# Fitting an antibody to a helical face of a DUF465 protein

The surface this antibody covers is mostly helix, with acidic side chains and arginines set among leucines and alanines. It belongs to a DUF465 domain-containing protein from Burkholderiales.

Target sequence: MNMRRANLAFAPPPLDSNLHSLSRQLIELRIEHADLDATIDRLAEASPQDELLLRRLKKRRLALRDQITRVENMLDPREPA

Starting antibody Fv: VH: EVQLVESGGGLVQPGGSLRLSCAASGFTLGSYFIHWVRQAPGKGLEWVASILGDVGHTSYADSVKGRFTISADTSKNTAYLQMNSLRAEDTAVYYCARERFTALDYWGQGTLVTVSS VL: DIQMTQSPSSLSASVGDRVTITCRASQSISKWLAWYQQKPGKAPKLLIYSASTLQSGVPSRFSGSRSGTDFTLTISSLQPEDFATYYCQQSSGTRFTFGQGTKVEIK

In silico complex, binder last:
Amino acid sequence: MNMRRANLAFAPPPLDSNLHSLSRQLIELRIEHADLDATIDRLAEASPQDELLLRRLKKRRLALRDQITRVENMLDPREPA
Amino acid sequence: EVQLVESGGGLVQPGGSLRLSCAASGFTLGSYFIHWVRQAPGKGLEWVASILGDVGHTSYADSVKGRFTISADTSKNTAYLQMNSLRAEDTAVYYCARERFTALDYWGQGTLVTVSS
Amino acid sequence: DIQMTQSPSSLSASVGDRVTITCRASQSISKWLAWYQQKPGKAPKLLIYSASTLQSGVPSRFSGSRSGTDFTLTISSLQPEDFATYYCQQSSGTRFTFGQGTKVEIK
């Protein structure tokens, strides 16, 4: 899958909704991650006593990071060295 | 398109109850802190309560704690404010708002609650 | 709760003036402060979050700054549409508080 996305740049790339949809999804996921980061930073600085809320938000951030990575690999499957 | 629409305001006698609704569209309500903020006629903004629906976390201003309950129904994408033991000083326009990037980035139009003896 | 002391409570200014409004927090809130604009009969509108970050769609004549627990909203060249009431709001925990507001009126 991800390798075929890399090859899209040389084949007649479909300007179809799948590629634009993934690009828009990635933008929204990155915004959600940034929002969650700011929320975690805020709550950790001002109210570290709410450890349960922070733990749940950090778990949610980890899941969101995984989702971002999956979409990034679909759009640009560069293998790490 | 993001929208928040409040409803349920009206005239009520002291000691009475009302339930306000905040219907969200264009985003998943339970994924964000949703806040109620009120404004008495001619006065400033006062934060009332918040909920993070997906986690079930709630928080309240001291002035309403024990009398007001914030809740969310994720199947209806709607937050609620149950207001009991209402007092004259609870008279205000009540706004619901979404928190994003640590601030209230979208606000509804508000619904008026009048508590008169 | 953290108290936000906003000043002045009102000011009169002319189109083109530089306007500054300040908020002081009763304790450290880091950068977790927002500024809102409200016109009569309307809901507040977010201008600035995280002390100095401009909300999308807000004109660049608005700016925010922080020095310790002192925060400033600046309008570099006041426009006719900027006559409104402005509020600061701290969000350093799950319990928010607002300043009492600053009314900006036509001189």
């Amino acid at each position: 899958m991800n390798m075929r996305r890399a090859n899209l740049a040389f084949a007649p790339p479909p300007l179809d909704s799948n590629l634009h949809s993934l690009s828009r999804q990635l933008i929204e996921l990155r915004i959600e991650h940034a929002d969650l980061d700011a929320t975690i930073d805020r709550l950790a600085e001002a109210s570290p006593q709410d450890e349960l809320l922070l733990r749940r938000l950090k778990k949610r951030r980890l899941a969101l990071r995984d989702q971002i990575t999956r979409v990034e690999n679909m759009l640009d499957p560069r293998e790490p060295a | 398109e993001v929208q928040l629409v409040e409803s349920g305001g009206g005239l009520v006698q002291p000691g009475g109850s009302l339930r306000l609704s905040c219907a969200a569209s264009g985003f998943t309500l339970g994924s964000y802190f949703i806040h109620w903020v009120r404004q008495a006629p001619g006065k400033g903004l006062e934060w009332v309560a918040s909920i993070l629906g997906d986690v079930g976390h709630t928080s309240y201003a001291d002035s309403v704690k024990g009398r007001f309950t914030i809740s969310a129904d994720t199947s209806k994408n709607t937050a609620y404010l149950q207001m009991n033991s209402l007092r004259a000083e609870d008279t205000a326009v009540y706004y619901c708002a979404r928190e994003r990037f640590t601030a209230l980035d979208y606000w509804g139009q508000g619904t008026l609650v009048t508590v008169s003896s | 709760d953290i108290q936000m002391t906003q000043s002045p409570s009102s000011l009169s200014a002319s189109v083109g003036d530089r306007v500054t409004i300040t908020c002081r927090a009763s304790q450290s809130i880091s950068k977790w402060l927002a500024w809102y604009q409200q016109k009569p009969g309307k809901a507040p509108k977010l201008l600035i979050y995280s002390a100095s970050t401009l909300q999308s769609g807000v004109p660049s004549r608005f700016s925010g700054s922080r020095s310790g627990t002192d925060f400033t909203l600046t309008i570099s060249s006041l426009q006719p549409e900027d006559f409104a009431t402005y509020y600061c709001q701290q969000s350093s925990g799950t319990r928010f508080t607002f300043g009492q507001g600053t009314k900006v009126e036509i001189k």

All structures and binding outcomes here are predicted by a model, not measured in an assay.

Binder residues are marked HC (heavy chain) or LC (light chain), and unmarked residues are the target's. Numbering is sequential along each chain. Each trial makes its swaps in the incumbent, the best design so far, and they carry forward only if the variant replaces it.

## Trial 1: HC Phe101 to Ser, LC Thr94 to Ser

Problem: HC Phe101 lies against Ile31, Ala34 and Asp35, with a backbone hydrogen bond to Asp35. LC Thr94 grazes Arg42, Leu43 and Leu53. What happens with serine at both?

Solution: The variant ranks worse. HC Ser101 only brushes Asp35, and LC Ser94 only Leu43. LC Phe96 gains contact with Arg42, but probably cannot offset the missing ring and bond.

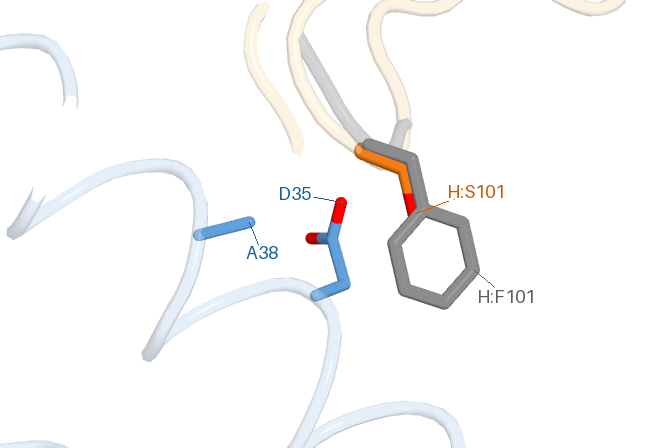
HC Phe101 to Ser, overlaid with the old side chain gray, the new orange, and target Asp35 and Ala38 blue. Dashes in these pictures mark polar contacts in a single prediction; a bond that most other predictions lack is treated as absent in the text.

## Trial 2: HC Arg100 to Asn, HC Phe101 to Tyr, LC Ser30 to Lys

Problem: HC Arg100 meets Asp35, HC Phe101 covers the patch around it, and LC Ser30 hydrogen-bonds to Glu45. How do these replacements fare?

Solution: They rank far worse, and the model cannot place the antibody reliably. No contacts are available to show which swap is responsible.

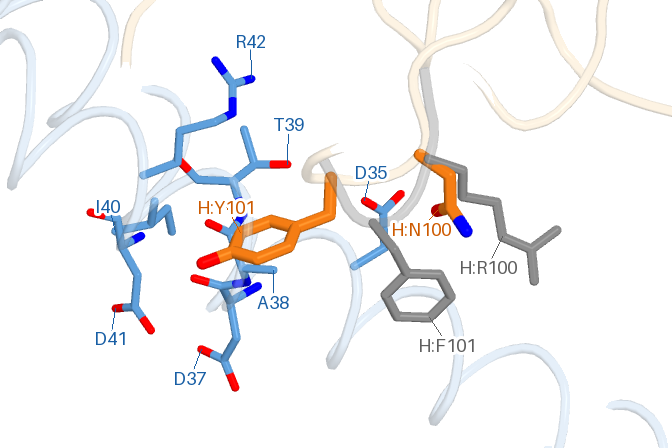
HC Phe101 to Tyr and HC Arg100 to Asn, laid onto the earlier pose near target Asp35 and Ala38.

## Trial 3: HC Thr102 to Leu, LC Trp32 to Gln, LC Phe96 to Gln

Problem: HC Thr102 touches Ala38 and Arg42, while LC Phe96 skims Arg42. LC Trp32 spans Asp41, Arg42 and Glu45, hydrogen-bonding to the last. What does reshaping this cluster do?

Solution: The modelled interaction gets weaker. HC Leu102 and LC Gln96 keep the old contacts, but LC Gln32 retains only Arg42, and LC Ser30 and LC Ser91 lose their hydrogen bonds. The broad indole may have steadied this edge.

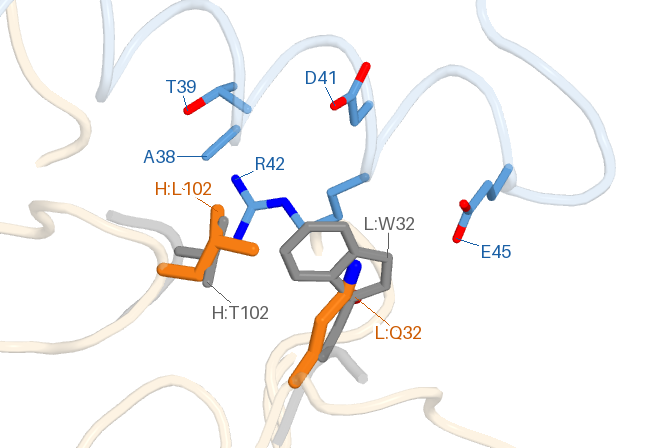
HC Thr102 to Leu and LC Trp32 to Gln, with target Ala38, Arg42 and Glu45.

## Trial 4: HC Phe101 to Arg, LC Trp32 to Gln

Problem: HC Phe101 sits against Ile31, Ala34 and Asp35, and LC Trp32 against Asp41, Arg42 and Glu45. Do polar replacements suit these partly acidic patches?

Solution: They are predicted to be very harmful, leaving no dependable pose. Both patches may need ring packing more than polar partners.

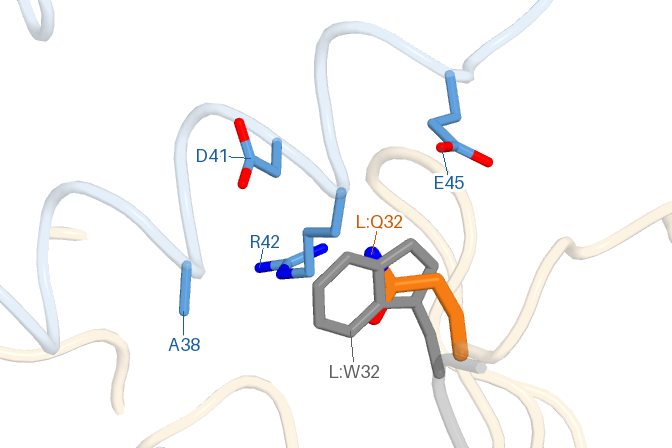
LC Trp32 to Gln, with target Asp41, Arg42 and Glu45.

## Trial 5: HC Ser31 to Leu, HC Phe33 to Ile, LC Gly93 to Met

Problem: Backbone hydrogen bonds link HC Ser31 to Arg60 and LC Gly93 to Arg42. HC Phe33 grazes Thr39, Arg42 and Leu53. What do nonaromatic hydrophobic replacements bring?

Solution: This design is predicted to bind much more weakly. HC Leu31 keeps its bond and leans on Arg60, but HC Ile33 no longer reaches Leu53. LC Met93 loses its bond, merely brushing Arg42 and Ala46. These modest changes do not explain so large a drop.

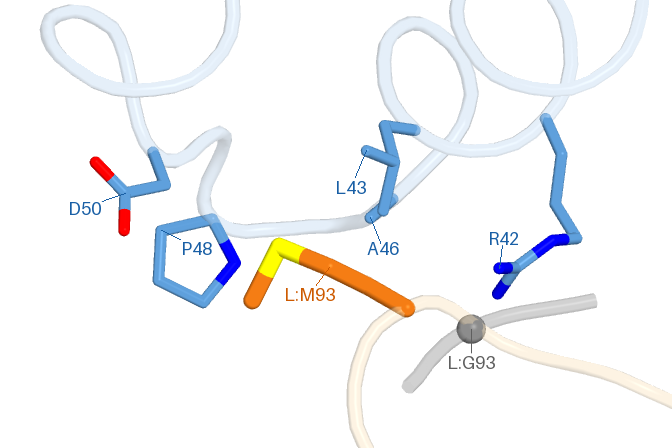
LC Gly93 to Met, overlaid near target Arg42, Leu43 and Ala46.

## Trial 6: HC Tyr32 to Trp, LC Gly93 to Leu

Problem: HC Tyr32 lightly touches Glu32 and Asp35, and LC Gly93 has its backbone bond to Arg42. How does extra bulk fare?

Solution: It is expected to hurt. Yet HC Trp32 settles against both acids, and LC Leu93 keeps the bond while reaching Ala46. The contacts leave this result unexplained.

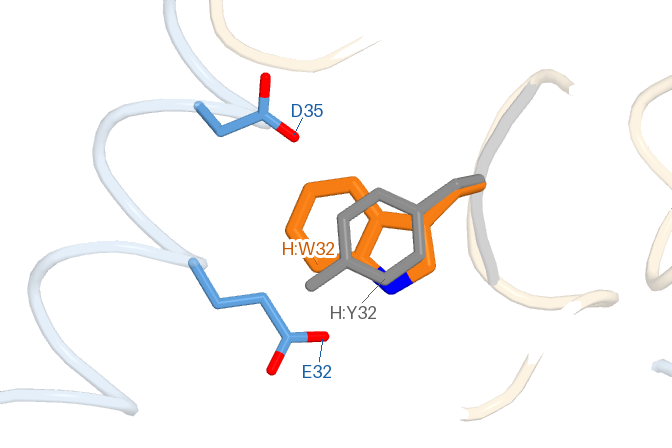
HC Tyr32 to Trp, overlaid near target Glu32 and Asp35.

## Trial 7: HC Leu52 to His, HC Arg100 to Trp, LC Gly93 to Glu

Problem: HC Leu52 skims Leu53, Leu57 and Arg60, HC Arg100 meets Asp35, and LC Gly93 bonds to Arg42. What follows from adding two rings and an acid?

Solution: The variant ranks far worse, with no trustworthy placement. Glutamate could in principle pair with Arg42, but nothing shows that here, and the cause stays open.

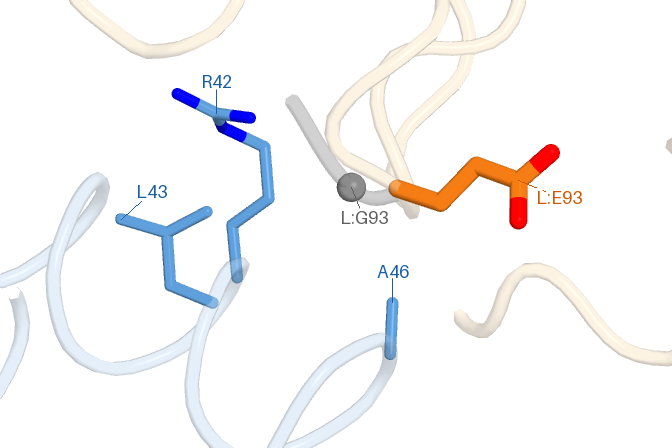
LC Gly93 to Glu, laid onto the earlier pose near target Arg42, Leu43 and Ala46.

## Trial 8: LC Ser91 to Ile, LC Gly93 to Val

Problem: Both positions make backbone hydrogen bonds with Arg42. Do branched hydrophobic side chains matter here?

Solution: The pair is predicted to be harmless, though the incumbent stays. LC Ile91 keeps its bond and adds packing against Arg42, while LC Val93 loses its bond and grazes Ala46. The changes may cancel, or that bond may contribute little.

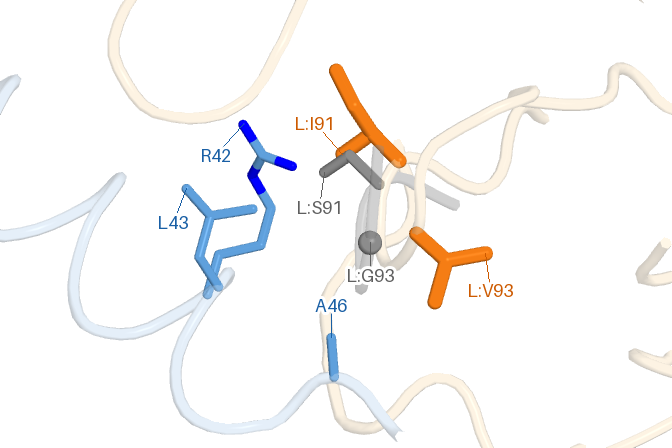
LC Ser91 to Ile and LC Gly93 to Val, with target Arg42 and Ala46.

## Trial 9: HC Phe33 to Asn, HC Arg100 to Thr, HC Phe101 to Asp

Problem: HC Phe33 brushes Thr39, Arg42 and Leu53, while HC Arg100 and HC Phe101 both meet Asp35. Can smaller polar residues serve?

Solution: They are expected to hurt badly, and the pose becomes uncertain. Plausibly, removing rings costs packing while the added acid repels Asp35.

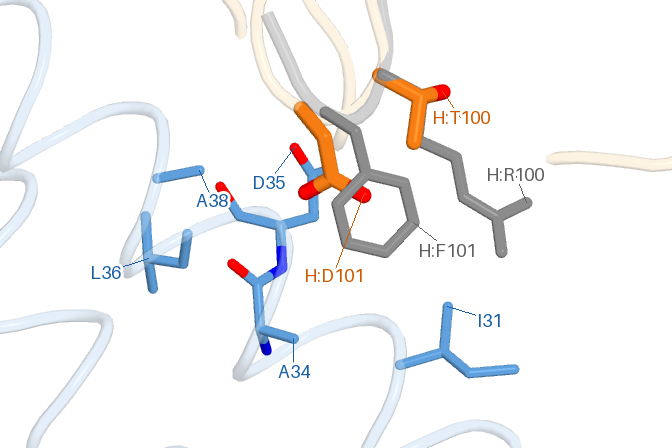
HC Phe101 to Asp and HC Arg100 to Thr, laid onto the earlier pose near target Ile31 and Asp35.

## Trial 10: LC Ser30 to Gly, LC Ser91 to Leu, LC Thr94 to Ala

Problem: LC Ser30 bonds to Glu45 and LC Ser91 to Arg42, while LC Thr94 skims Arg42, Leu43 and Leu53. What does removing their hydroxyls do?

Solution: The ranking is about the same, so the incumbent remains. LC Gly30 and LC Ala94 make no lasting contact, and LC Leu91 only grazes Arg42. The lost bonds appear dispensable, perhaps because water can replace them.

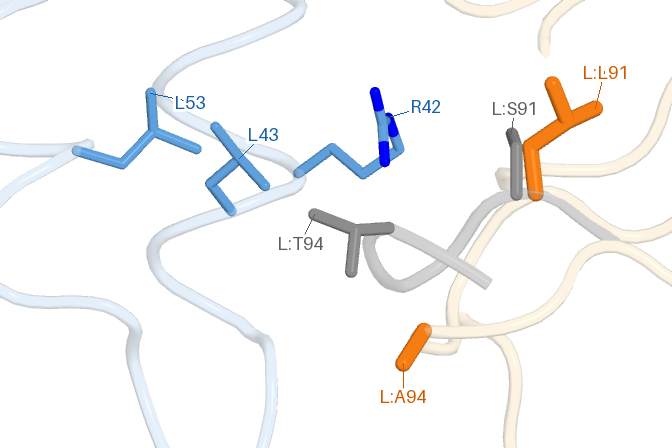
LC Ser91 to Leu and LC Thr94 to Ala, with target Arg42, Leu43 and Leu53.

## Trial 11: HC Ser31 to Ala, HC Glu99 to Val

Problem: HC Ser31 has a backbone bond to Arg60, and HC Glu99 forms a salt bridge with Arg42. What if both become nonpolar?

Solution: The modelled interaction gets stronger, making this the incumbent. Bond and bridge disappear, HC Val99 only brushes Asp35 and Arg42, and LC Trp32 leaves Asp41. However, HC Ala31 now rests against Glu32, HC Tyr32 against Glu32 and Asp35, and HC Phe33 against Thr39. Removing an acid near Asp35 may let the heavy chain sit closer, though neither swap is tested alone.

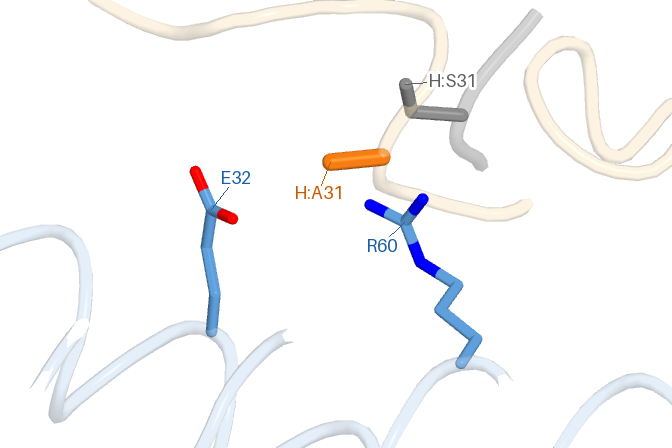
HC Ser31 to Ala, with target Glu32 and Arg60.

## Trial 12: HC Asp54 to Gly, LC Gly93 to Tyr

Problem: HC Asp54 lies against Arg60 in a salt bridge, and LC Gly93 bonds to Arg42. How does removing this acid and adding a ring turn out?

Solution: Predicted binding is much weaker. HC Gly54 loses Arg60, and LC Tyr93 trades its bond for contact with Ala46. The light chain gains packing at Asp41 and Arg42, but HC Tyr32 slips from Glu32 and HC Phe33 from Thr39. The bridge may be an anchor, although tyrosine's bulk could also be responsible.

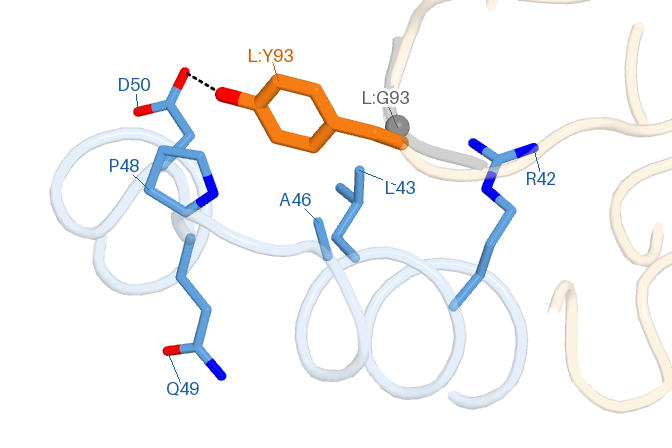
LC Gly93 to Tyr, with target Arg42, Leu43 and Ala46.

## Trial 13: HC His57 to Tyr, HC Arg100 to Tyr

Problem: In the incumbent, HC His57 contacts Leu53, and HC Arg100 contacts Ile31 and Asp35. What do tyrosines offer?

Solution: The variant is predicted to bind more tightly and becomes the incumbent. Both tyrosines keep the same partners, HC Val55 gains Leu57, and HC Thr102 loses Ala38. Broad, uncharged rings probably suit the hydrophobic Leu53 and Ile31.

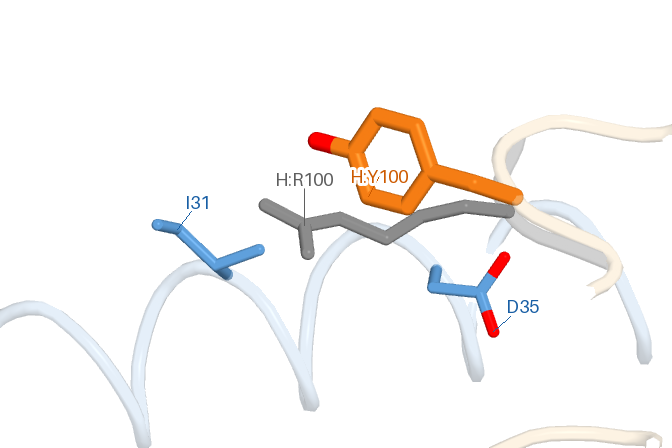
HC Arg100 to Tyr, with target Ile31 and Asp35.

## Trial 14: HC Tyr32 to Ile, HC Phe33 to Met

Problem: HC Tyr32 covers Glu32 and Asp35, and HC Phe33 covers Thr39. Can other hydrophobic shapes do this job?

Solution: The swaps are predicted to be very harmful. HC Ile32 just grazes Asp35, HC Met33 finds no stable partner, and the antibody shifts, with HC Thr102 regaining Ala38. The flat rings likely help seat it along the helix.

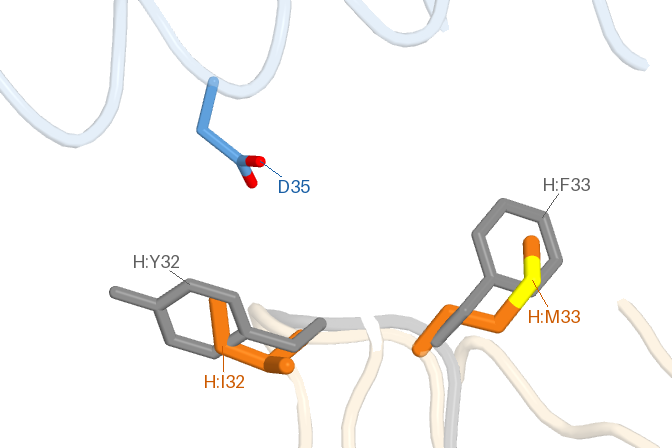
HC Tyr32 to Ile and HC Phe33 to Met, overlaid near target Asp35.

## Trial 15: HC Tyr32 to Leu, LC Ser91 to His

Problem: HC Tyr32 lies across Glu32 and Asp35, and LC Ser91 has a backbone bond to Arg42. How do leucine and histidine compare?

Solution: They rank far worse. LC His91 preserves the bond, but HC Leu32 keeps only a faint touch on Asp35. The missing tyrosine ring is the likelier cause.

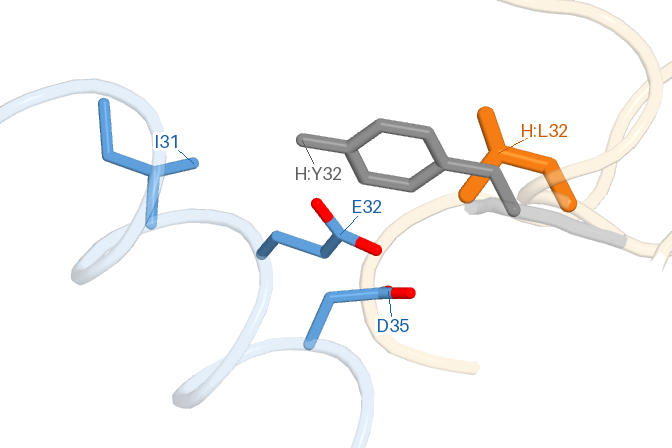
HC Tyr32 to Leu, with target Ile31, Glu32 and Asp35.

## Trial 16: HC Tyr57 to Ile, HC Val99 to Pro

Problem: HC Tyr57 rests on Leu53, while HC Val99 skims Asp35 and Arg42. What do isoleucine and proline change?

Solution: The modelled interaction gets much weaker. HC Ile57 still meets Leu53 and HC Pro99 brushes Asp35. Despite added contact at Ala38, Asp41 and Arg42, HC Val55 loses Leu57, and HC Tyr100 and HC Phe101 lose their packing against Asp35. Proline's constrained backbone may distort the loop carrying those rings.

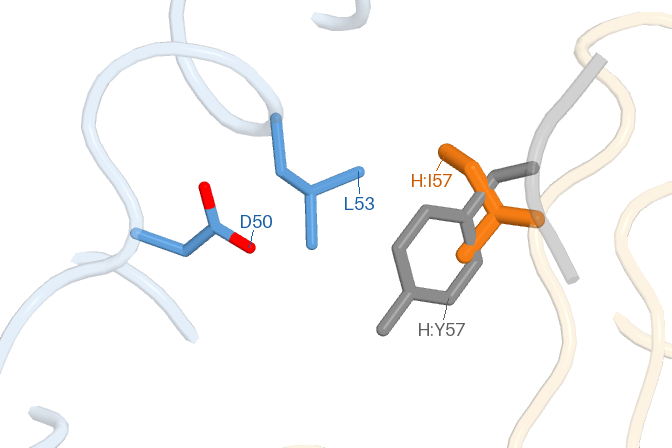
HC Tyr57 to Ile, with target Asp50 and Leu53.

## Trial 17: HC Gly56 to Met, LC Trp32 to Arg

Problem: HC Gly56 grazes Arg56. LC Trp32 lies against Arg42 and Glu45, bonding to the latter. Do long, flexible side chains fit?

Solution: They are expected to hurt greatly, and no convincing pose emerges. Arginine might pair with Glu45, but could also repel Arg42, and replacing glycine may strain the heavy-chain loop.

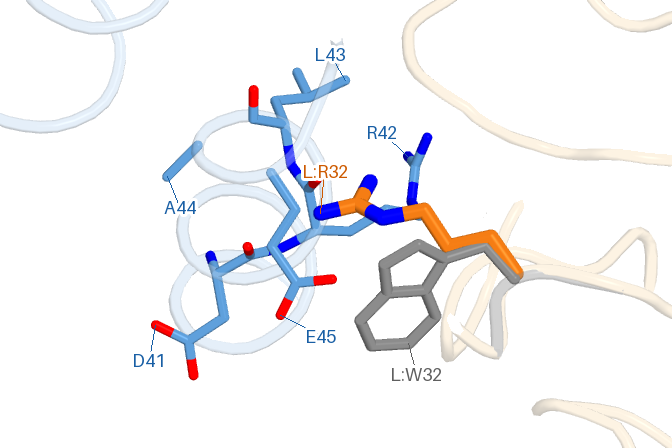
LC Trp32 to Arg, laid onto the earlier pose near target Arg42 and Glu45.

## Trial 18: HC Leu52 to Tyr, HC Thr102 to Gly, LC Phe96 to Leu

Problem: HC Leu52 lightly touches Leu57. HC Thr102 sits against Arg42, which LC Phe96 skims. What comes of enlarging the first and shrinking the others?

Solution: The combination ranks better and becomes the incumbent. HC Tyr52 presses against Leu57 and HC Phe33 gains Leu43. HC Gly102 only brushes Arg42, LC Leu96 has no lasting contact, and LC Trp32 loses packing against Glu45 but keeps its bond. Better coverage of the leucines may outweigh these losses, though no single swap can take credit.

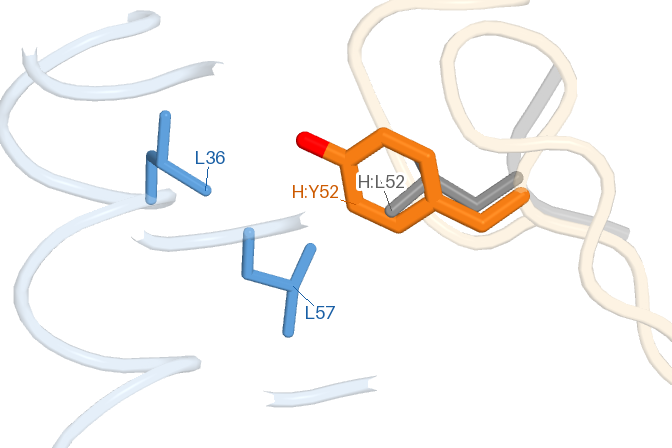
HC Leu52 to Tyr, with target Leu36 and Leu57.

## What this target wants

The design from trial 18 is the overall best and ranks far better than the start. It carries the swaps of trials 11, 13 and 18: HC Ala31, HC Tyr52, HC Tyr57, HC Val99, HC Tyr100, HC Gly102 and LC Leu96.

Final sequence: VH: EVQLVESGGGLVQPGGSLRLSCAASGFTLGAYFIHWVRQAPGKGLEWVASIYGDVGYTSYADSVKGRFTISADTSKNTAYLQMNSLRAEDTAVYYCARVYFGALDYWGQGTLVTVSS VL: DIQMTQSPSSLSASVGDRVTITCRASQSISKWLAWYQQKPGKAPKLLIYSASTLQSGVPSRFSGSRSGTDFTLTISSLQPEDFATYYCQQSSGTRLTFGQGTKVEIK

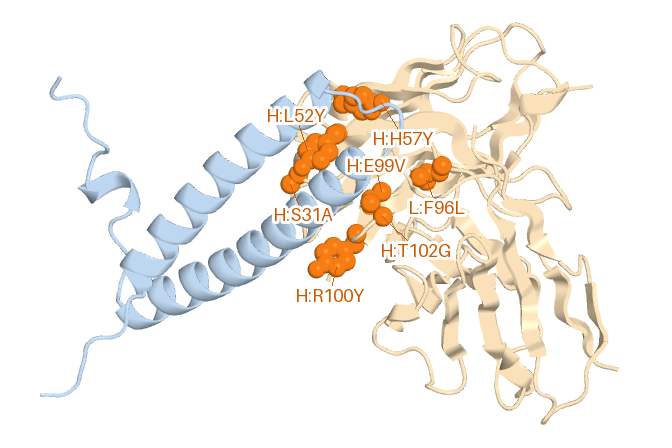
The final complex, with the target pale blue, the binder pale orange and side chains that differ from the start as orange spheres.

The predictions favor aromatic side chains along the helices. HC Tyr32, HC Tyr100 and HC Phe101 cover the face from Ile31 to Ala38, and HC Phe33 covers Thr39 and Leu43. HC Tyr52 and HC Tyr57 meet Leu57 and Leu53, beside the hydrophobic HC Val55. The favored designs also keep acidic HC Asp54 opposite Arg60, and LC Trp32 beside Arg42 and Glu45.

Small, nonpolar residues appear to suit HC positions 31 and 99, and glycine suits HC position 102. The salt bridge to Arg42 and the hydrogen bonds of LC Ser30 and LC Ser91 seem optional.

The predictions argue against replacing HC Tyr32, HC Phe33, HC Phe101 or LC Trp32, placing proline at HC position 99, or going larger than valine at LC position 93. Because every trial combines swaps, each of these preferences remains an inference.